# Side-chain changes in a minibinder against a bacterial repeat domain-containing protein

The target is a bacterial repeat domain-containing protein from Actinomycetes, or possibly one domain of it.

Target sequence: MIKTGLVPFVAASMLALGFPVAGTAAPGAVAAAPALAAVAVSQGTVVGGTPVTGTVTLTSAAPAGGLAVPLTSDNTMAATVPSSVTVAAGAVSASFPVTTFVVPNPQSALIIGVAGGVTKYAIVTVTTGSQANRGSISLARGGTGGGRVTSQPPGVDCVFTATTTTGACNNVFFPAGTQVRLEARPAPGSSFQGWEFETSCRDAPKVTIAAGVAHICRPGFRQR

Starting binder sequence: MRRLRLIEIEDRDVDLNGNVILALKAEDEDTGEEVQVVVRYPADDPSSILYAIWYTPKDNKLSSTLSDEIEEAIKRLIEQARKR

Folding the sequences together gives this model.
């Protein structure tokens, strides 16, 4: 039985070949082209760096030559995918790798696929490890002036004015072993005099995060 | 300016940070063609789109580039979805 085209007249040709027919389609029926039925992931929540398997499923078997399913991730800092996955001819599904990364804070990524005019997605939540494997940075005011302190990797972003301290200034967590580089930028009318001594932050502007430690760092902004 | 009319909310989700995820089927009012949109935005600030992708089945074209015109059309589409 040939399931192509808009008319069933090919069925008469198949009788000459002696093929058994297990059921009959209605005359004039046309099989719908495959579309994307689902995108799924082997685990919806993982610690960053854990491999995840994605799967695309079609509404019907892929045609001869297979069916390429374009893929994308909306948050490549948390998870990446190949640009496509091919469902082999006659198959209804295919698997693809979802690569996850260490993240500073829990985040999610949408894994989006498209096939046959249909868009589907799955969510992968990427978490941090145990808090026992993390340390924190807090900034203490070191002078009368103002300025901004930021970090690489991102996390610290703190603004000191004469009267306020605002932003990500306290209890900013990083994985243990992370080398955090602090950048201090004085406000107009201030200068940066360096990092004042703190036992927990001896090596500022480079801070190696120790597990379970609160690193207190003191930028010396001086009013001119 | 591209104008989109909501046909159907195909899916609605919330991520771990409280951002809304919508999968929307829409019609481009200028062309009559179908557009599928997947969008993520903060629940407390729908105008601050974090990610959007749109797909046009007729052209088999997937795009994530947000011009000001396209972003405004998607914001208006989100407004339609929030009223349902």
């Amino acid at each position: 039985m040939i399931k192509t085209g808009l008319v069933p007249f090919v069925a008469a040709s198949m009788l000459a070949l002696g093929f058994p027919v297990a059921g009959t389609a209605a005359p004039g029926a046309v099989a719908a082209a495959p579309a994307l039925a689902a995108v799924a992931v082997s685990q919806g929540t993982v610690v960053g760096g854990t491999p995840v398997t994605g799967t695309v499923t079609l509404t019907s078997a892929a045609p001869a030559g297979g069916l390429a399913v374009p893929l994308t991730s909306d948050n490549t800092m948390a998870a990446t995918v190949p640009s496509s996955v091919t469902v082999a001819a006659g198959a209804v599904s295919a698997s693809f790798p979802v690569t996850t990364f260490v993240v500073p804070n829990p985040q999610s990524a949408l894994i989006i696929g498209v096939a046959g005019g249909v868009t589907k997605y799955a969510i992968v939540t990427v978490t941090t490890g145990s808090q026992a494997n993390r340390g924190s940075i807090s900034l203490a005011r070191g002078g009368t002036g103002g300025g901004r302190v930021t970090s690489q990797p991102p996390g610290v972003d703190c603004v000191f004015t004469a009267t306020t301290t605002t932003g990500a200034c306290n209890n900013v967590f990083f994985p243990a072993g992370t080398q955090v580089r602090l950048e201090a930028r004085p406000a107009p009318g201030s200068s940066f005099q360096g990092w004042e001594f703190e036992t927990s932050c001896r090596d500022a502007p480079k801070v190696t995060i120790a597990a379970g430690v609160a690193h207190i760092c003191r930028p010396g902004f001086r009013q001119r | 300016m591209r104008r989109l009319r909501l046909i159907e909310i195909e899916d609605r989700d919330v991520d771990l940070n409280g951002n809304v995820i919508l999968a929307l089927k829409a019609e481009d009012e200028d062309t009559g063609e179908e557009v599928q949109v997947v969008v993520r935005y903060p629940a407390d600030d729908p105008s601050s789109i974090l990610y959007a992708i749109w797909y046009t089945p007729k052209d088999n074209k997937l795009s994530s580039t947000l011009s000001d015109e396209i972003e405004e059309a998607i914001k208006r589409l989100i407004e339609q979805a929030r009223k349902r």

All structures and binding outcomes here are computed predictions, not experimental measurements.

## Step 1: I21V

I21V, in the binder's second strand, is predicted to impair binding. Isoleucine rests against the target's L110, Y121 and I123. Valine, one carbon smaller, no longer reaches I123, and the binder shifts on the target. The smaller side chain probably fills this hydrophobic patch less well. The starting design remains the parent, the best design so far and the basis for the next change.

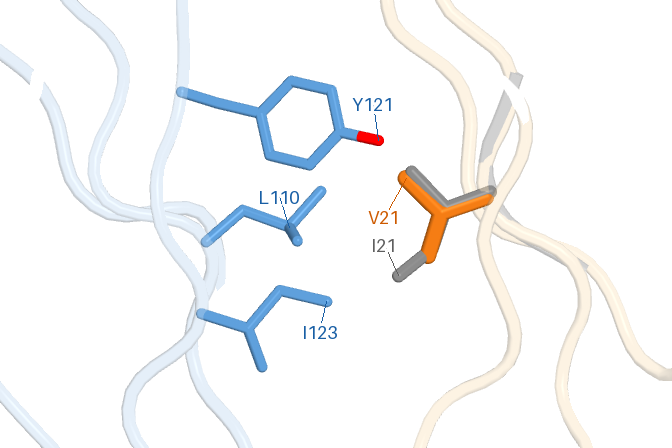
I21V, with the old side chain in gray, the new one in orange, and the target's L110, Y121 and I123 in blue. The close-ups each come from a single predicted structure, whose polar contacts are dashed; only those that persist from model to model count as bonds in the text.

## Step 2: R40G

R40G, in the third strand, is expected to reduce affinity sharply. Arginine forms a salt bridge with the target's D74 and hydrogen-bonds to the backbone and side chain of its S108. Glycine has no side chain to do this, and the binder can no longer be placed reliably on the target. These polar links may help anchor the complex, and the parent keeps R40.

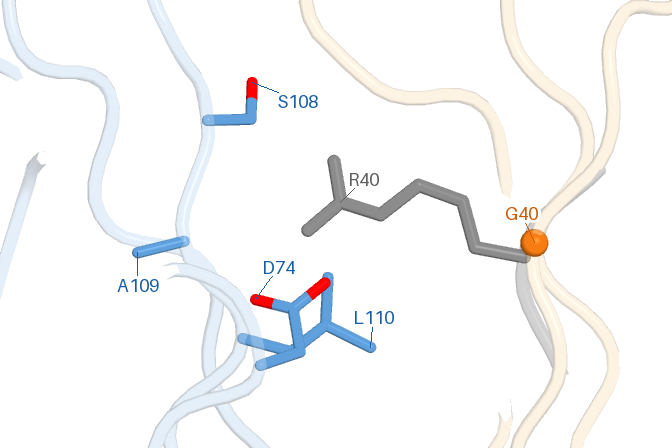
R40G beside the target's D74, S108, A109 and L110.

## Step 3: A23N

With A23N, in the second strand, the modelled interface improves greatly. Alanine only lies against the target's Y121. Asparagine keeps that contact and adds hydrogen bonds to the backbone and side chain of the target's T119. An amide can both donate and accept hydrogen bonds, which probably suits this polar spot.

Elsewhere, the binder's L62 settles against the target's P70 and L71. The binder's Q36 trades its hydrogen bond to the T119 backbone for packing against that residue, and its P57 leaves the target's G117. A23N is carried forward into the new parent.

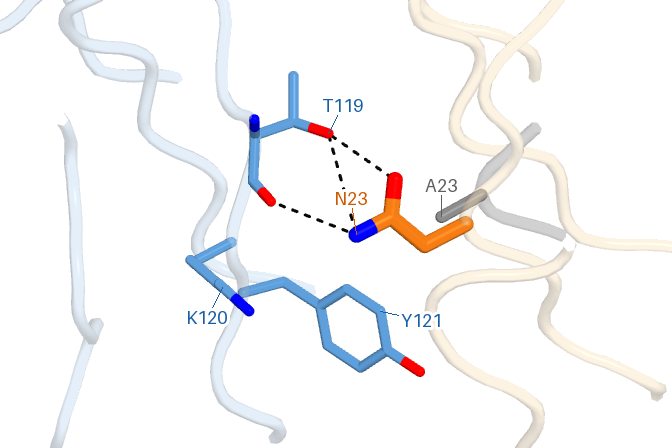
A23N with the target's T119, K120 and Y121.

## Step 4: I21F

I21F comes out far behind in the prediction. In this parent, I21 touches the target's L110 and Y121. Phenylalanine reaches I123 as well, but the binder moves, and its D13 loses all hold on the target's Y121 and I123. New contacts elsewhere, including a hydrogen bond from the binder's Y51 to the target's T72, do not compensate.

Since smaller and larger side chains both disturb the pose, position 21 seems to need a close fit. Isoleucine stays.

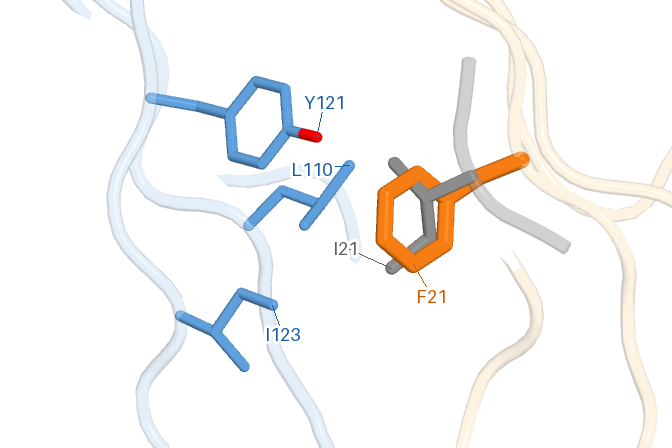
I21F among the target's L110, Y121 and I123.

## Step 5: D13L

D13L, in the first strand, is predicted to destabilize the complex. Aspartate hydrogen-bonds to the target's Y121 and lies against both Y121 and I123. Leucine retains only nonpolar contact with Y121. The binder repositions, and its N23 loses the hydrogen bonds to the target's T119.

The binder's D11 picks up a hydrogen bond to Y121, yet the design still falls behind, suggesting that it matters which position supplies this bond. The change is dropped.

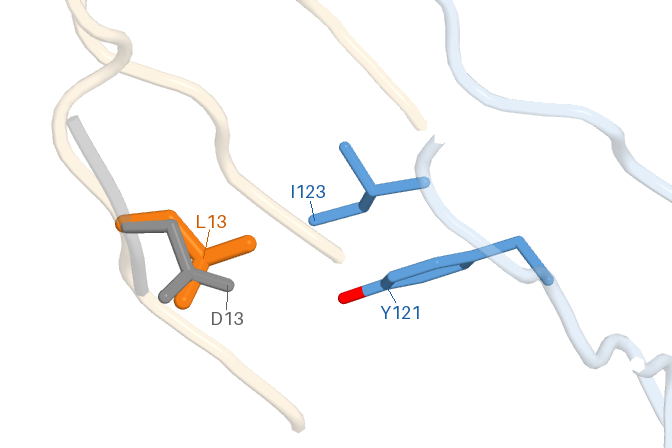
D13L near the target's Y121 and I123, with the old binder overlaid on the new pose.

## Step 6: R40G

R40G, now made in the parent carrying N23, is again predicted to impair binding severely. The salt bridge to the target's D74 and the hydrogen bonds to its S108 disappear, and glycine makes no lasting contact in their place. The benefit of N23 apparently cannot cover a loss in this separate part of the interface, so R40 is retained.

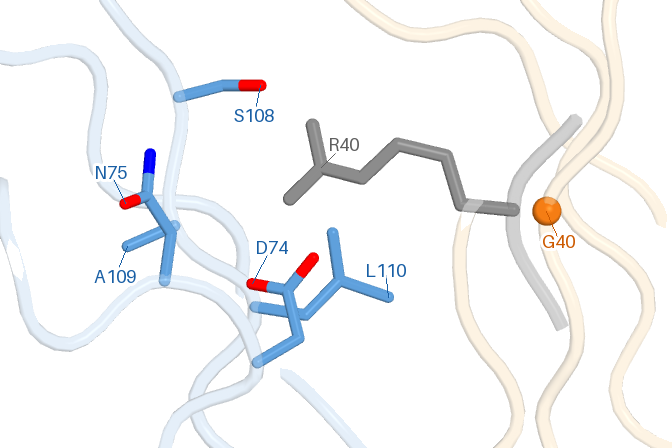
R40G with the target's D74, N75, S108, A109 and L110.

## Step 7: R40V

With R40V, the modelled interface deteriorates, though less than with glycine. Valine only grazes the target's D74 and L110 and supplies none of arginine's polar links. The binder shifts, and its N23 loses contact with the target's Y121 and its bond to the T119 side chain.

Valine favors strand structure more than glycine does, which might soften the loss. Both results point to a need for arginine's reach and charged tip, and the parent is unchanged.

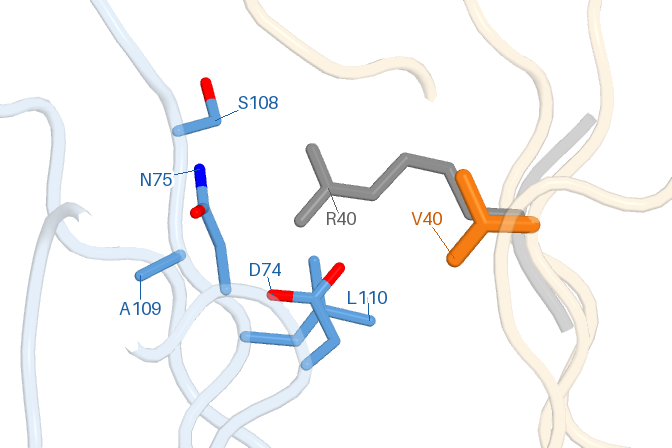
R40V near the target's D74, N75, S108, A109 and L110.

## Step 8: N17A

N17A, in a binder loop, is expected to reduce affinity. Asparagine merely brushes the target's P106, and alanine has no consistent contact, so the direct interactions explain little. However, the neighboring binder residue L16 loses its contacts with the target's Q107 and S108. Asparagine often helps shape turns, and here it may hold the loop so that L16 meets the target. N17 stays.

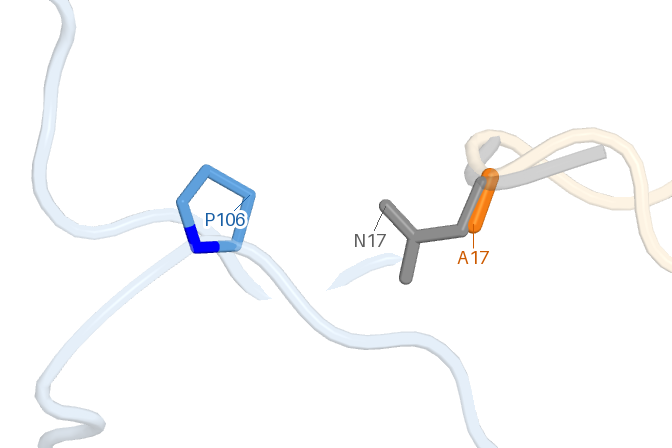
N17A next to the target's P106.

## Step 9: Q36F

Q36F, in the third strand, comes out behind in the prediction. Glutamine sits against the target's G117 and T119 and hydrogen-bonds to T119. Phenylalanine touches only G117, and the binder's N23 also loses its bond to the T119 side chain. The threonine hydroxyl seems better served by polar amides than by an aromatic ring, and the parent keeps Q36.

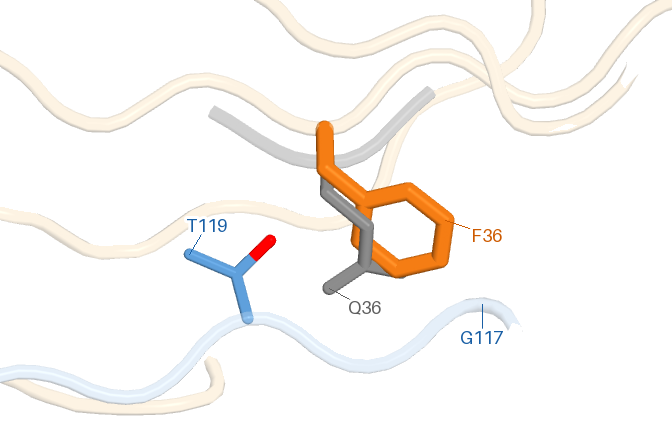
Q36F beside the target's G117 and T119.

## Step 10: L16H

The loop change L16H is predicted to destabilize the complex. Leucine lies along the target's P106, Q107 and S108. Histidine keeps these contacts, reaches the target's T125 and hydrogen-bonds to the P106 backbone, so the local picture does not explain the result.

The cost may lie farther away. The target's T119 loses its side-chain bond to the binder's N23 and its packing with Q36, while the binder's L62 leaves the target's L71. The change is not kept.

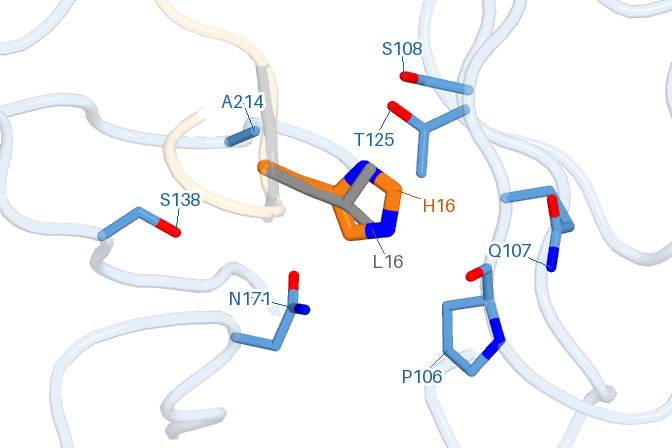
L16H with target residues including P106, Q107, S108 and T125, the old binder superimposed on the new pose.

## Step 11: Y51R

Y51R, in the fourth strand, is expected to enhance affinity. Tyrosine simply rests against the target's D74. Arginine preserves that contact, hydrogen-bonds to the D74 backbone and extends to the target's N75, although the binder's Y55 loses touch with the target's G117.

A long, flexible hydrogen-bond donor probably suits this polar target loop. Its positive charge may also help near D74, though no salt bridge from R51 appears in the model. Y51R joins A23N in the new parent.

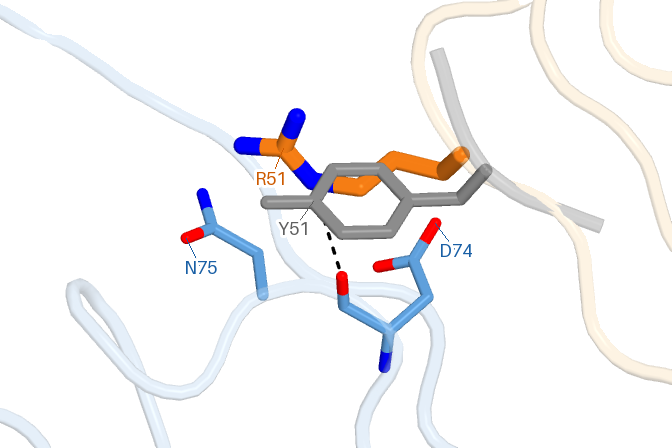
Y51R alongside the target's D74 and N75.

## Step 12: D13R

With D13R, the modelled interface deteriorates badly. Aspartate's hydrogen bond to the target's Y121 is lost, and arginine only skims Y121 and I123. As with leucine, the binder moves and its D11 takes over the bond to Y121 without rescuing the design. Together, these replacements suggest that a short hydrogen-bond acceptor at position 13 helps set the pose. D13 remains.

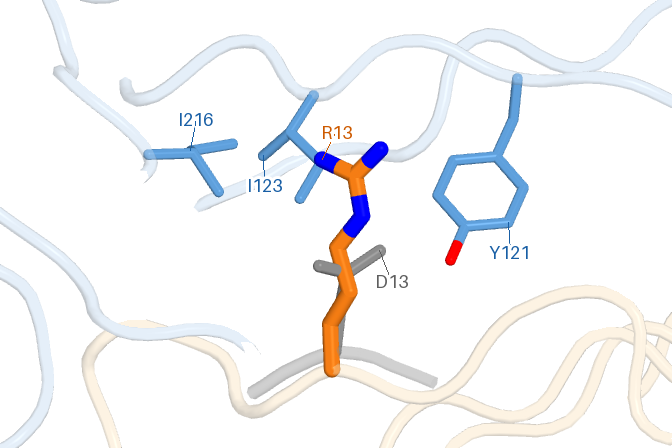
D13R near the target's Y121, I123 and I216, with the old binder overlaid on the new pose.

## Step 13: D11E

D11E, in the first strand, leaves predicted binding essentially unchanged. Both acids lie against the target's Y121, and the loss of contact between the binder's I53 and the target's D74 has no evident cost. The position appears to tolerate a little extra length when the charge is preserved. With no clear gain, the parent keeps D11.

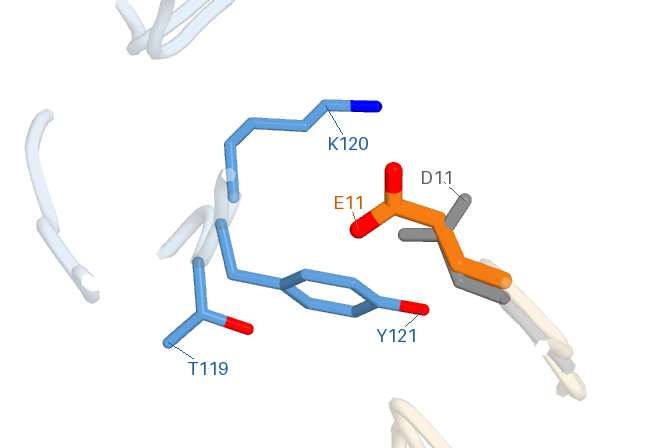
D11E with the target's T119, K120 and Y121.

## Step 14: L16V

L16V comes out about level with the parent in the prediction. Valine still meets the target's P106 and Q107, reaches T125, and replaces packing against S108 with a backbone hydrogen bond.

Elsewhere, the binder's N17 bonds to the target's P106 backbone and its I21 regains I123. In exchange, the binder's Q36 and R40 lose hydrogen bonds to the target's G117 backbone and S108 side chain, respectively. The gains and losses plausibly cancel, and L16 stays.

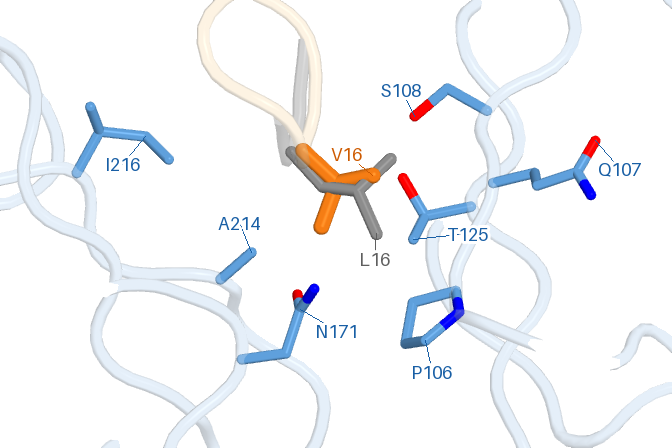
L16V with target residues including P106, Q107, S108 and T125, the old binder superimposed on the new pose.

## Step 15: Y55W

Y55W, in the fourth strand, makes no clear difference to expected affinity. Tyrosine leans on the target's V114, and tryptophan covers both V114 and G117. The larger ring fits, but its extra contact with glycine apparently adds little. The change is not carried forward.

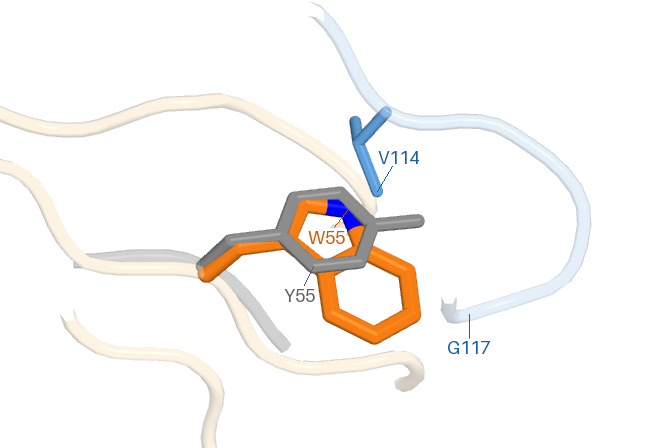
Y55W beside the target's V114 and G117.

## The resulting design: A23N+Y51R

The best design overall is A23N+Y51R. It is predicted to bind far better than the starting design, and its interface is modelled with confidence.

Final binder sequence: MRRLRLIEIEDRDVDLNGNVILNLKAEDEDTGEEVQVVVRYPADDPSSILRAIWYTPKDNKLSSTLSDEIEEAIKRLIEQARKR

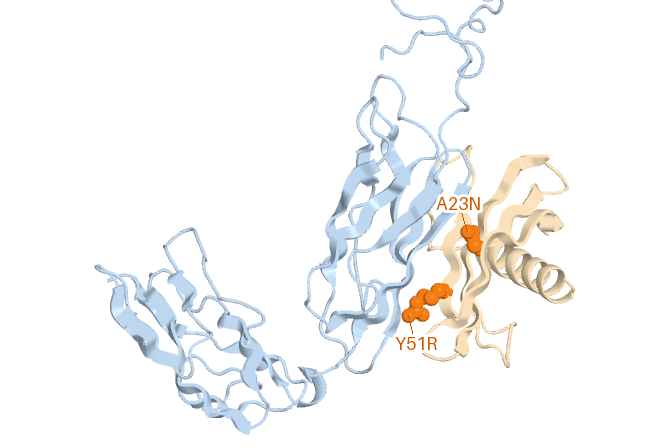
The whole final complex, with the target in pale blue, the binder in pale orange and the A23N+Y51R side chains as orange spheres.

## What this target wants from a binder

The predictions favor a closely fitted hydrophobic contact supported by well-placed polar groups. Against the target's L110 and Y121, binder position 21 does better with isoleucine than with a smaller or larger side chain. Nearby, position 13 favors aspartate, which hydrogen-bonds to Y121. Around the target's G117 and T119, the preference is for amides: asparagine at 23, the source of the largest predicted gain, and glutamine at 36.

At the target's D74, the predictions favor arginine at both 40 and 51. The binder's R40 supplies the salt bridge and links to the target's S108, while its R51 engages the D74 backbone and N75. The loop facing the target's P106 does well with leucine or valine at 16 and asparagine at 17.

The binder's V38, I53, Y55 and L62 add packing around the target's I112 and V114. Of these, only Y55 is varied, and it tolerates tryptophan, much as position 11 tolerates glutamate.

The predictions argue most strongly against glycine at 40, phenylalanine at 21 and arginine at 13. They also disfavor swapping the polar residues at 13, 17, 36 or 40 for nonpolar ones. Finally, they caution against changes such as L16H and I21F, which add local contacts while hydrogen bonds are lost elsewhere in the interface.